# Reshaping a minibinder against Streptomyces Hcp

The surface in question was a stretch of β-sheet, with neighbouring loops and a short helix, on the type VI secretion system tube protein Hcp from Streptomyces. A 67-residue minibinder covered it with a helix and three strands. All structures and binding outcomes described here came from computation, not measurement.

Target sequence: MSIIVWVATGNEEKPPPTKRTATMPARFGEYRLAGKDDESLWTATHGGDNLDPTIETAHATYVHPDGVKSFMITLDLDPIVDDSDPGGNDDVISALLNTPIDSGAVKTYDPGSIGGKLRCVKYAVKNTTSSRCVWGNDVATVTAQPVVTSGTRPTPGQTATEVRSFLAELHIRAVQ

Starting binder: MTEEQRKDAEEFVEEEKEKFEKVLEKHGVRISKSFVDYVLLDDIVQFVIRFRDDNGGFISLLFPVRL

Backbone model:
Amino acid sequence: MSIIVWVATGNEEKPPPTKRTATMPARFGEYRLAGKDDESLWTATHGGDNLDPTIETAHATYVHPDGVKSFMITLDLDPIVDDSDPGGNDDVISALLNTPIDSGAVKTYDPGSIGGKLRCVKYAVKNTTSSRCVWGNDVATVTAQPVVTSGTRPTPGQTATEVRSFLAELHIRAVQ
Amino acid sequence: MTEEQRKDAEEFVEEEKEKFEKVLEKHGVRISKSFVDYVLLDDIVQFVIRFRDDNGGFISLLFPVRL
Repeated sequence: MSIIVWVATGNEEKPPPTKRTATMPARFGEYRLAGKDDESLWTATHGGDNLDPTIETAHATYVHPDGVKSFMITLDLDPIVDDSDPGGNDDVISALLNTPIDSGAVKTYDPGSIGGKLRCVKYAVKNTTSSRCVWGNDVATVTAQPVVTSGTRPTPGQTATEVRSFLAELHIRAVQ
Repeated sequence: MTEEQRKDAEEFVEEEKEKFEKVLEKHGVRISKSFVDYVLLDDIVQFVIRFRDDNGGFISLLFPVRL
């Protein structure tokens, strides 16, 4: 170990963060995880496969009982961007939101007891108008976007409320 | 989705991917791999772009594109 102490002493930075795992919630609010039988959605690639606790990155589609609303959610554990360096990751968060974080168009919302920072914006890219939220802390990043096939699209505040419901179901654990 | 729509959407996604890669590189993140996935939802294509760095970390980017 003392020669291996090289690894600990030759590295001025701490060891890589402890690996984390989470299970994508089966549901949040009125939304449920899309399954094989959801004919209005094509989720064949990533729906249920992201429940493996050894996977550090996941994305899933959630569906609403009304048949027209859905949510696209990504979860990245041990993310590339460390939220512990204030200002150092603002450009990355701005890029995730496709909007400068300091522009006044990006609003911060209460993420609930999980903590971290929940930011949302009105999102308009390539003929699409919707809302987008990005939540993060020092161990995870969540990007969430509602998809509405017809009818009124949610505001950033309405989206934040629903994302807070998702975060309330999210449990992140260290893996030994 | 028509072939023309798919090509246009893929070009847009590639441009956004390149922009995001530059932001990550500016912050000293070395990207070892990236890949693009998508889900078609009615007339909306939801692209997921995932980046992996040299330490095994991930970051994911969502792009809905209405066809």

Each candidate was made from the best design up to that point, called the parent, and compared with it. Changed residues always belong to the binder.

## Val39→Ala and Phe58→Lys

Val39→Ala with Phe58→Lys was predicted to strengthen binding, and this candidate became the parent. In the third strand, Phe58 had rested against target Thr57 and Asp76. Lysine lay against target Glu56 and Asp76, kept the backbone hydrogen bond to Ile80, and added bonds to the backbones of Leu77 and Asp78. A positive side chain plausibly suited this acidic area, though its effect was not isolated. Position 39, in the first strand, only grazed target Trp42 before and after.

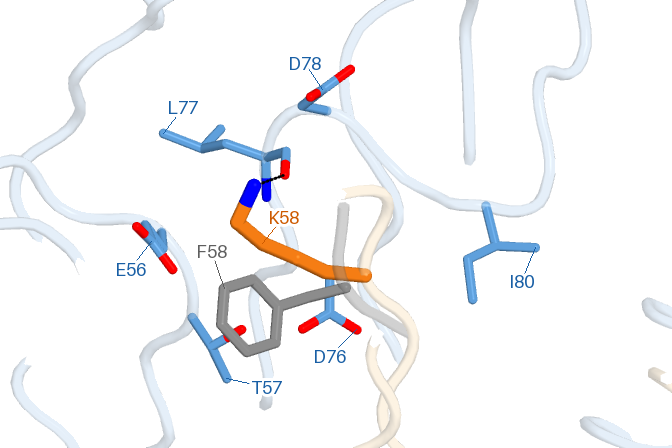
Phe58→Lys near target Glu56, Asp76, Asp78 and Ile80, with the old side chain in gray, the new one in orange and target residues in blue. These views use one predicted model apiece and draw its polar contacts as dashes; the text goes by what most predictions agree on, which may be fewer bonds.

## Val23→Lys and Tyr38→Asp

Val23→Lys with Tyr38→Asp left predicted affinity essentially unchanged, so the parent stayed. Val23, on the binder's helix, had contacted target Asp91, Val92 and Ala95. Lysine kept only Ala95 but hydrogen-bonded to target Asn98, perhaps an even trade. Neither residue at position 38 made lasting contact.

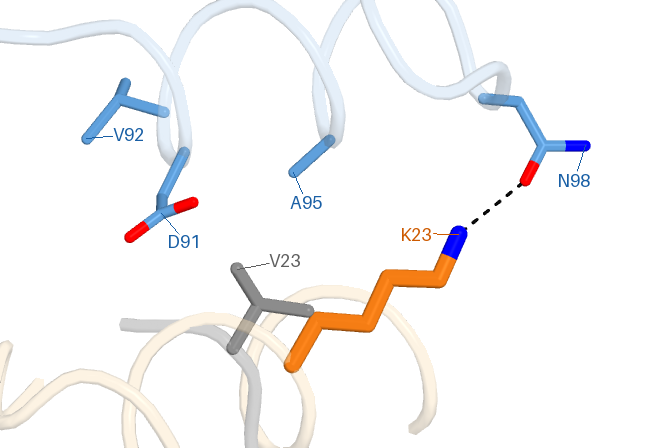
Val23→Lys beside target Asp91, Val92, Ala95 and Asn98.

## Phe12→His, Phe20→Leu and His27→Gln

The helix changes Phe12→His, Phe20→Leu and His27→Gln were expected to reduce affinity and were dropped. His12 kept target Lys126 but lost Val125, and Leu20 hardly reached target Ala95 and Leu96, which phenylalanine had covered. Gln27 lacked histidine's hydrogen bonds to target Gly88, Asn89 and Asp91. Thinner hydrophobic packing was a likely cost, but the three effects could not be separated.

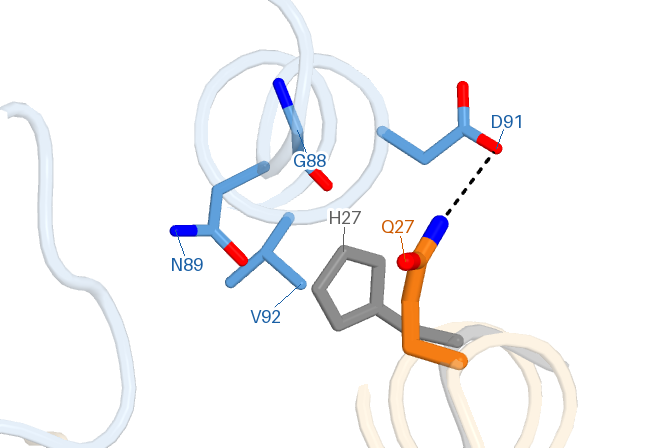
His27→Gln beside target Gly88, Asn89, Asp91 and Val92.

## Tyr38→Ser and Leu61→His

Predicted affinity increased with Tyr38→Ser and Leu61→His, and both were carried forward. Leu61, in the third strand, had simply leaned on target Leu96. Histidine preserved that contact while hydrogen-bonding to target Arg132 and the Ala95 backbone. A ring with polar nitrogens seemed well matched to this partly polar spot. Ser38 may also have contributed, coming lightly against target Thr43 and Ala44 where tyrosine had made no stable contact.

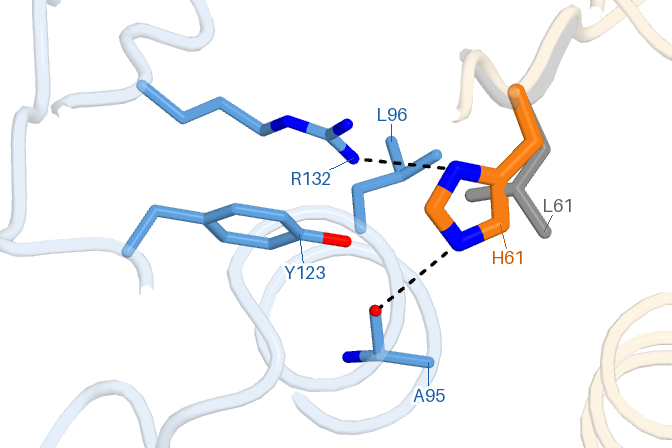
Leu61→His among target Ala95, Leu96, Tyr123 and Arg132.

## Leu62→Ser and Arg66→Ala

Leu62→Ser with Arg66→Ala came out behind in the prediction and was not kept. Leu62 had nestled among target Met72, Thr74, Arg132, Thr143 and Gln145. Serine, probably too small to fill that space, retained only the backbone bond to Arg132. Near the binder's C-terminus, Ala66 escaped a like-charge approach to target Arg153 and bonded through its backbone to Asn127 and Thr128, but lost arginine's bond to the Val148 backbone.

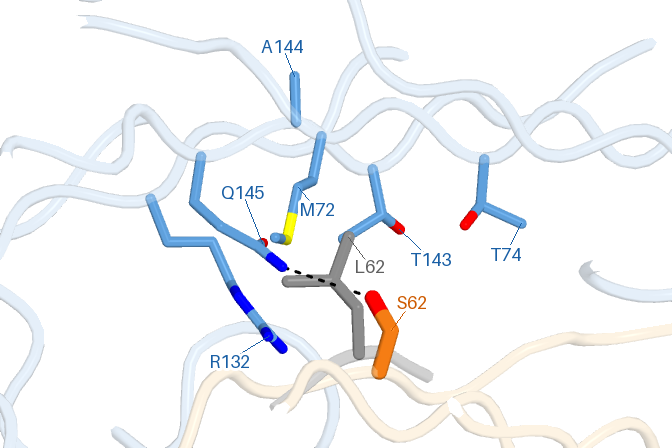
Leu62→Ser among target Met72, Thr74, Arg132, Thr143 and Gln145.

## His27→Asn, Val36→Ile and Arg50→Val

Together, His27→Asn, Val36→Ile and Arg50→Val were expected to enhance affinity, giving a new parent. Ile36 formed a backbone-to-backbone hydrogen bond with target Thr45, where valine had made no regular contact. Val50 gave up arginine's faint contacts with target Thr57 and His59. Asn27 shed histidine's hydrogen bonds and touched only target Val92, so those bonds appeared dispensable. Better pairing along the first strand may have explained the gain, though no change was tested alone.

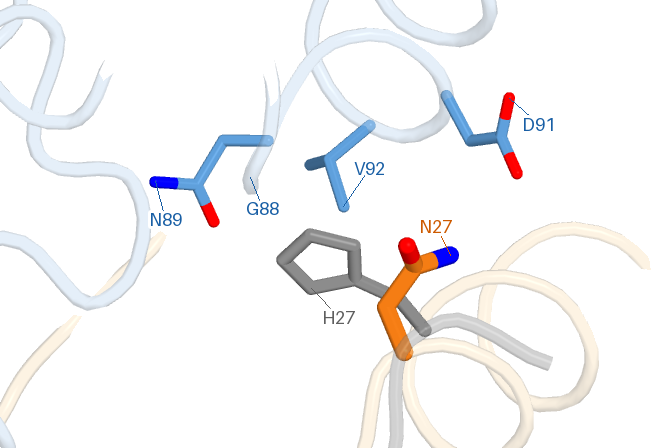
His27→Asn near target Gly88, Asn89, Asp91 and Val92.

## Asp37→Tyr, Leu40→Gln and Leu41→Ile

The first-strand changes Asp37→Tyr, Leu40→Gln and Leu41→Ile were predicted to be harmful and were discarded. Asp37 had sat against target Trp42 and hydrogen-bonded to target His59 and the Ala44 backbone. Tyrosine merely rested on His59, suggesting that a bulky ring could not replace the short carboxylate. Positions 40 and 41 had made only marginal contacts and gained nothing substantial.

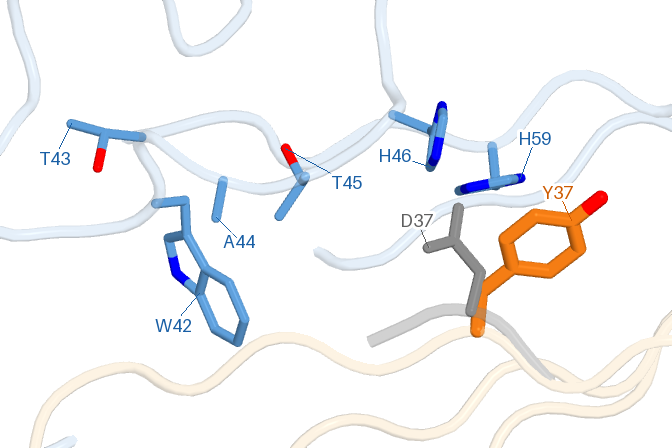
Asp37→Tyr near target Trp42, Ala44 and His59.

## Asp8→Leu, Val29→Leu and Asp37→Glu

With Asp8→Leu, Val29→Leu and Asp37→Glu, predicted affinity decreased, and the parent was retained. Leu8 removed the helix's salt bridge to target Lys126, while loop residue 29 contacted target Ile80 either way. Glu37 still bonded to target His59 but lost Trp42 and the Ala44 backbone. Length, as well as charge, therefore seemed to matter at 37, although the missing salt bridge could also have been responsible.

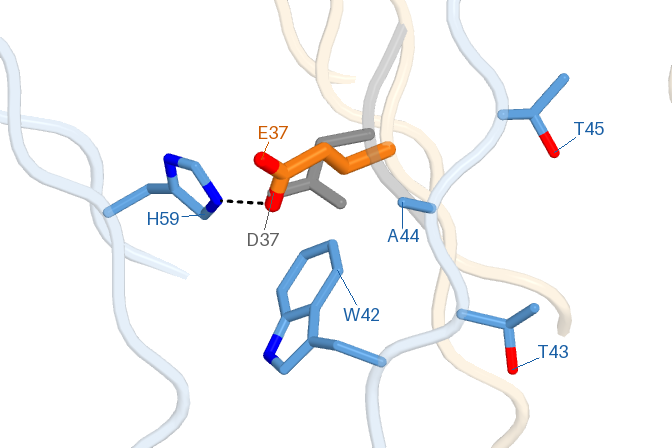
Asp37→Glu near target Trp42, Ala44 and His59.

## Arg52→Glu and Leu62→Ser

Arg52→Glu with Leu62→Ser was predicted to weaken binding and was set aside. Arg52, in the second strand, had only brushed target Asp52, Ile55 and Ile80, and glutamate made no lasting contact. Ser62 kept target Met72 and the backbone bond to Arg132 but lost leucine's other packing. Binder His61 also lost its bond to target Arg132, hinting that Leu62 helped position its neighbour.

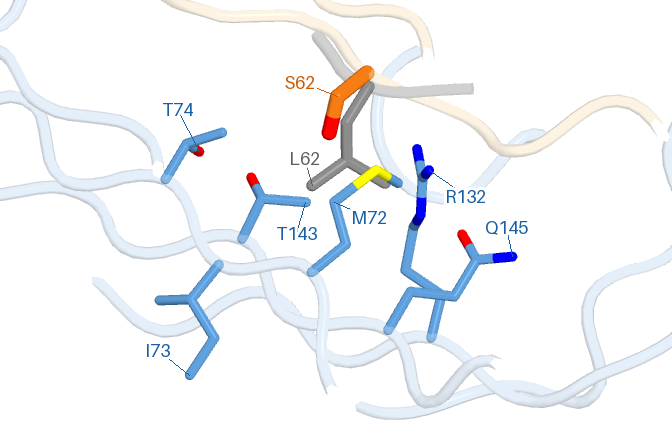
Leu62→Ser with target Met72, Thr74, Arg132, Thr143 and Gln145.

## Val50→Leu, Gly57→Leu and Arg66→Phe

The candidate carrying Val50→Leu, Gly57→Leu and Arg66→Phe fell behind in the prediction and went no further. Leu50 skimmed target Gly47, Thr57 and His59, and Leu57 pressed on target Asp78, which glycine had just grazed. Phe66 could not supply arginine's hydrogen bond to the target Val148 backbone. The added hydrophobic bulk met mostly polar surface and presumably offered little in return.

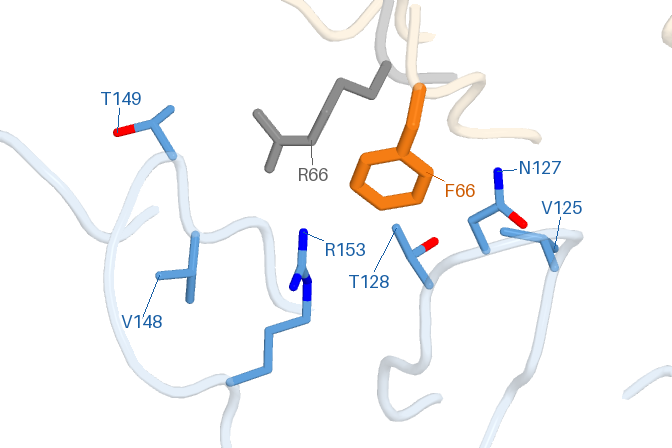
Arg66→Phe near target Thr128, Val148 and Arg153.

## Leu62→Ser and Arg66→Ala on a different parent

Applied to the current parent, Leu62→Ser and Arg66→Ala were predicted to weaken binding greatly and were again rejected. Ser62 held only its backbone bond to target Arg132, and Ala66 exchanged the bond to target Val148 for contact with Asn127. This time binder His61 also lost its bonds to target Ala95 and Arg132, which might explain the heavier penalty.

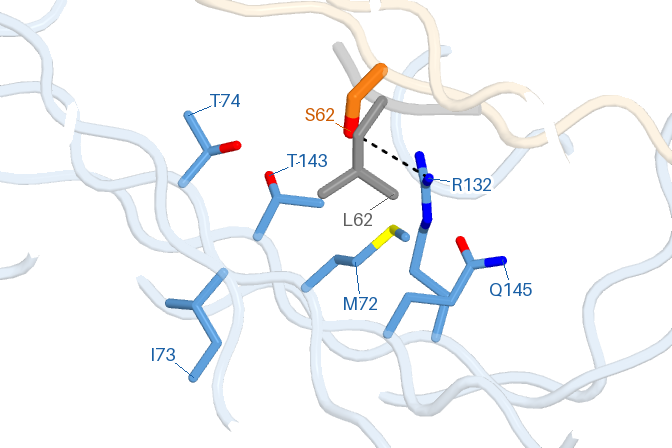
Leu62→Ser beside target Met72, Thr74, Arg132 and Gln145.

## Ala39→Asn, Gly56→Gln and Pro64→Arg

Predicted affinity decreased sharply with Ala39→Asn, Gly56→Gln and Pro64→Arg, and none was kept. In the parent, Ala39 lay against target Leu41 and Trp42, Gly56 was close to target Asp78, and Pro64 fitted against target Met72, Gln145 and Val147. Larger polar side chains may have crowded these sites, but the candidate could not be placed reliably on the target, so its contacts offered no explanation.

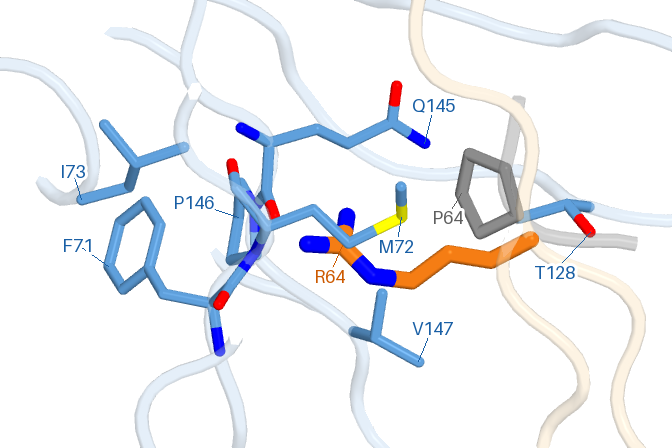
Pro64→Arg, overlaid on the parent's pose, near target Met72, Thr128, Gln145 and Val147.

## Phe35→Leu and Phe51→His

Phe35→Leu and Phe51→His were expected to reduce affinity, leaving the parent in place. Phe35, in the first strand, had made hydrophobic contact with target Leu51, whereas the smaller leucine only grazed Gly48. Position 51 stayed in faint contact with target Ile80. Lost reach at 35 was the more visible cost, though His51 might have disturbed the binder's own fold.

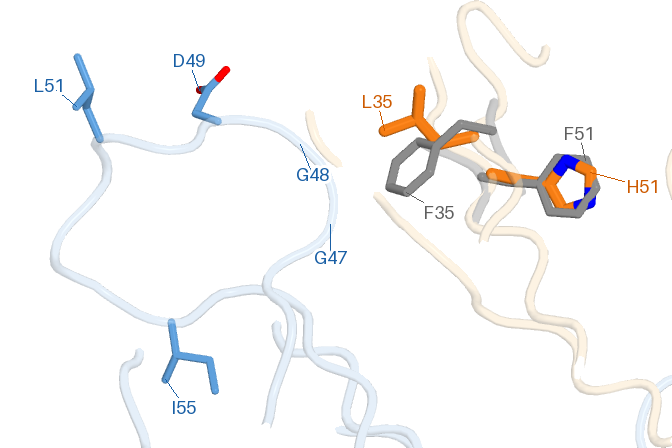
Phe35→Leu and Phe51→His near target Gly48, Asp49, Leu51 and Ile55.

## Ala39→Tyr and Val48→Ala

The pair Ala39→Tyr and Val48→Ala came out far behind in the prediction and was abandoned. Tyr39 kept target Trp42 but lost Leu41. In the second strand, Val48 had spanned target Trp42, His59 and Thr74, while alanine reached only His59. Binder Gln46 lost Trp42 too, so adding bulk on one side and removing it on another probably spoiled the fit around that ring.

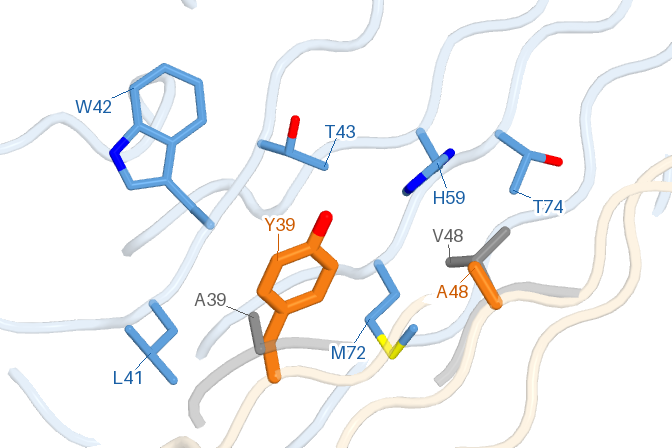
Ala39→Tyr and Val48→Ala around target Leu41, Trp42, His59 and Thr74.

## Asn27→Arg and Leu62→Asn

Asn27→Arg with Leu62→Asn was predicted to be very harmful, and the parent stood. Arg27 traded contact with target Val92 for new interactions, including salt bridges to target Asp85 and Asp91. Asn62 hydrogen-bonded to target Thr74 and Arg132 but gave up leucine's packing. The new polar bonds apparently could not make up for the lost hydrophobic fit.

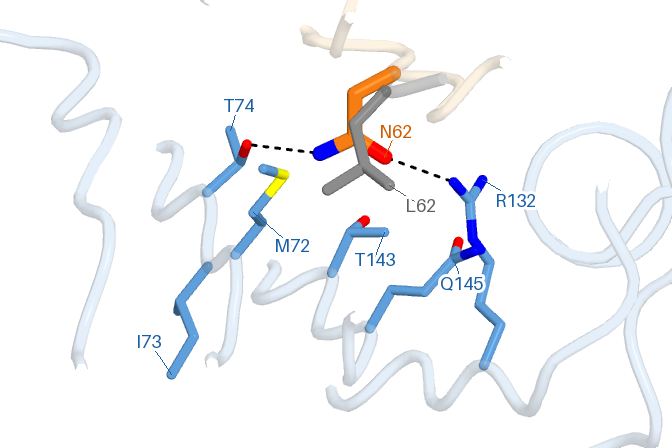
Leu62→Asn among target Met72, Thr74, Arg132, Thr143 and Gln145.

## Gln46→Asp and Leu62→Met

Qualitatively, Gln46→Asp with Leu62→Met was expected to lower affinity, and it was not adopted. Gln46, in the second strand, had hydrogen-bonded to target Thr61 and contacted Trp42 and Met72; the shorter aspartate kept only Met72. Met62 reproduced most of leucine's packing, adding target Ala144 while losing the side-chain contact with Arg132. The contacts pointed more toward position 46, without clearing methionine.

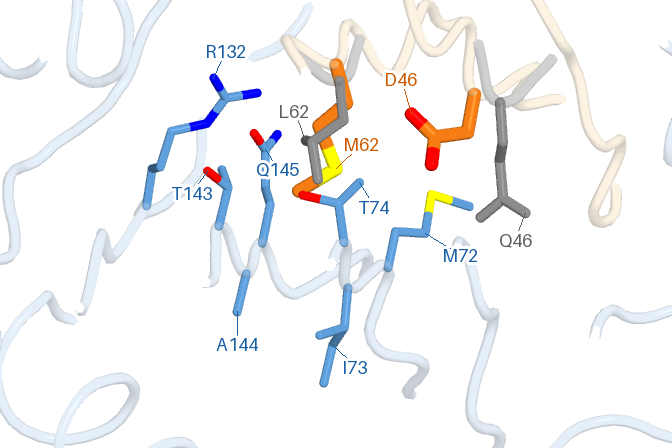
Leu62→Met and Gln46→Asp near target Met72, Thr74, Arg132, Ala144 and Gln145.

## Leu24→Val and Pro64→Asn

Under Leu24→Val and Pro64→Asn, predicted affinity decreased, so neither was carried forward. On the helix, the shorter Val24 scarcely reached target Val92, which leucine had contacted. Asn64 preserved the backbone bond to target Thr128 but lost proline's contacts with Met72, Gln145 and Val147. Both changes removed nonpolar packing, the likely cause.

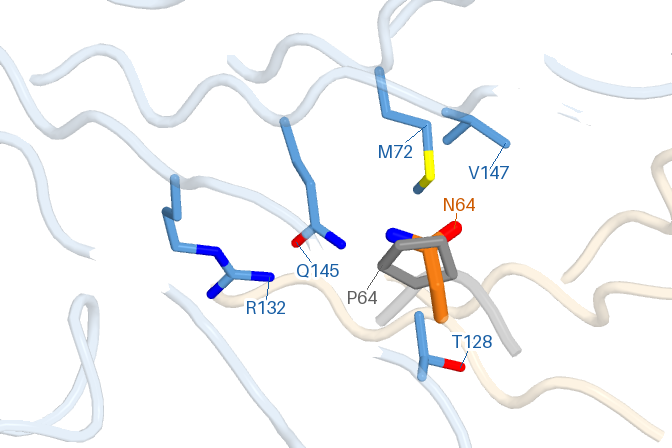
Pro64→Asn near target Met72, Thr128, Gln145 and Val147.

## Glu10→Arg, Ile44→Lys and Phe63→Met

Glu10→Arg, Ile44→Lys and Phe63→Met were predicted to weaken binding substantially and were discarded. Position 10 made no persistent contact in either form. In the second strand, Lys44 lost isoleucine's contact with target Val147 and only brushed Thr149. In the third, Met63 lost phenylalanine's contact with target Val125 and merely skimmed Tyr123 and Arg132. Both target valines seemed to favor their original nonpolar partners.

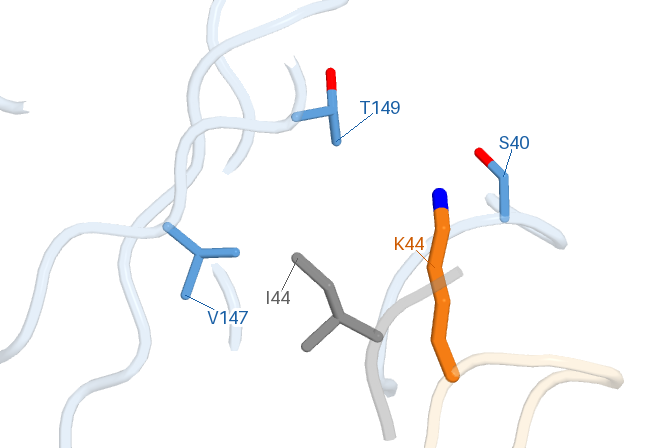
Ile44→Lys near target Ser40, Val147 and Thr149.

## The resulting design

The best design carried His27→Asn, Val36→Ile, Tyr38→Ser, Val39→Ala, Arg50→Val, Phe58→Lys and Leu61→His. It came out far ahead of the starting binder in the prediction, with a confidently modelled interface.

Final binder: MTEEQRKDAEEFVEEEKEKFEKVLEKNGVRISKSFIDSALLDDIVQFVIVFRDDNGGKISHLFPVRL

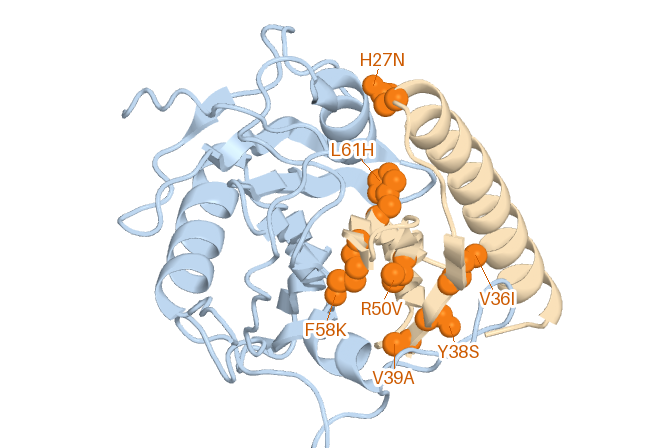
The whole final complex, with the target in pale blue, the binder in pale orange and side chains that differ from the start as orange spheres.

## What the target wants from a binder

Because changes came in groups, preferences at single positions remained inferences. The predictions favored a third strand anchored by backbone hydrogen bonds, with leucine at 62 among target Met72, Thr74, Thr143 and Gln145, phenylalanine at 63 on target Val125, and proline at 64 against target Val147. Polar residues suited its flanks: lysine at 58 by the acidic patch, histidine at 61 between target Ala95 and Arg132, and arginine at 66 reaching the target Val148 backbone.

Around target Trp42, they favored a short aspartate at 37, a small alanine at 39, glutamine at 46 and valine at 48, with binder residues 36 and 38 pairing with the target backbone. Nonpolar cover came from binder Phe35 and Ile44 and from Phe12, Phe20 and Leu24 on the helix, where Asp8 also met target Lys126.

The predictions argued against polar replacements at 44, 62 and 64, larger side chains at 37 and 39, and trimming the hydrophobic residues that covered the target. Extra salt bridges at the interface's edge were not predicted to rescue a design that had lost its central packing.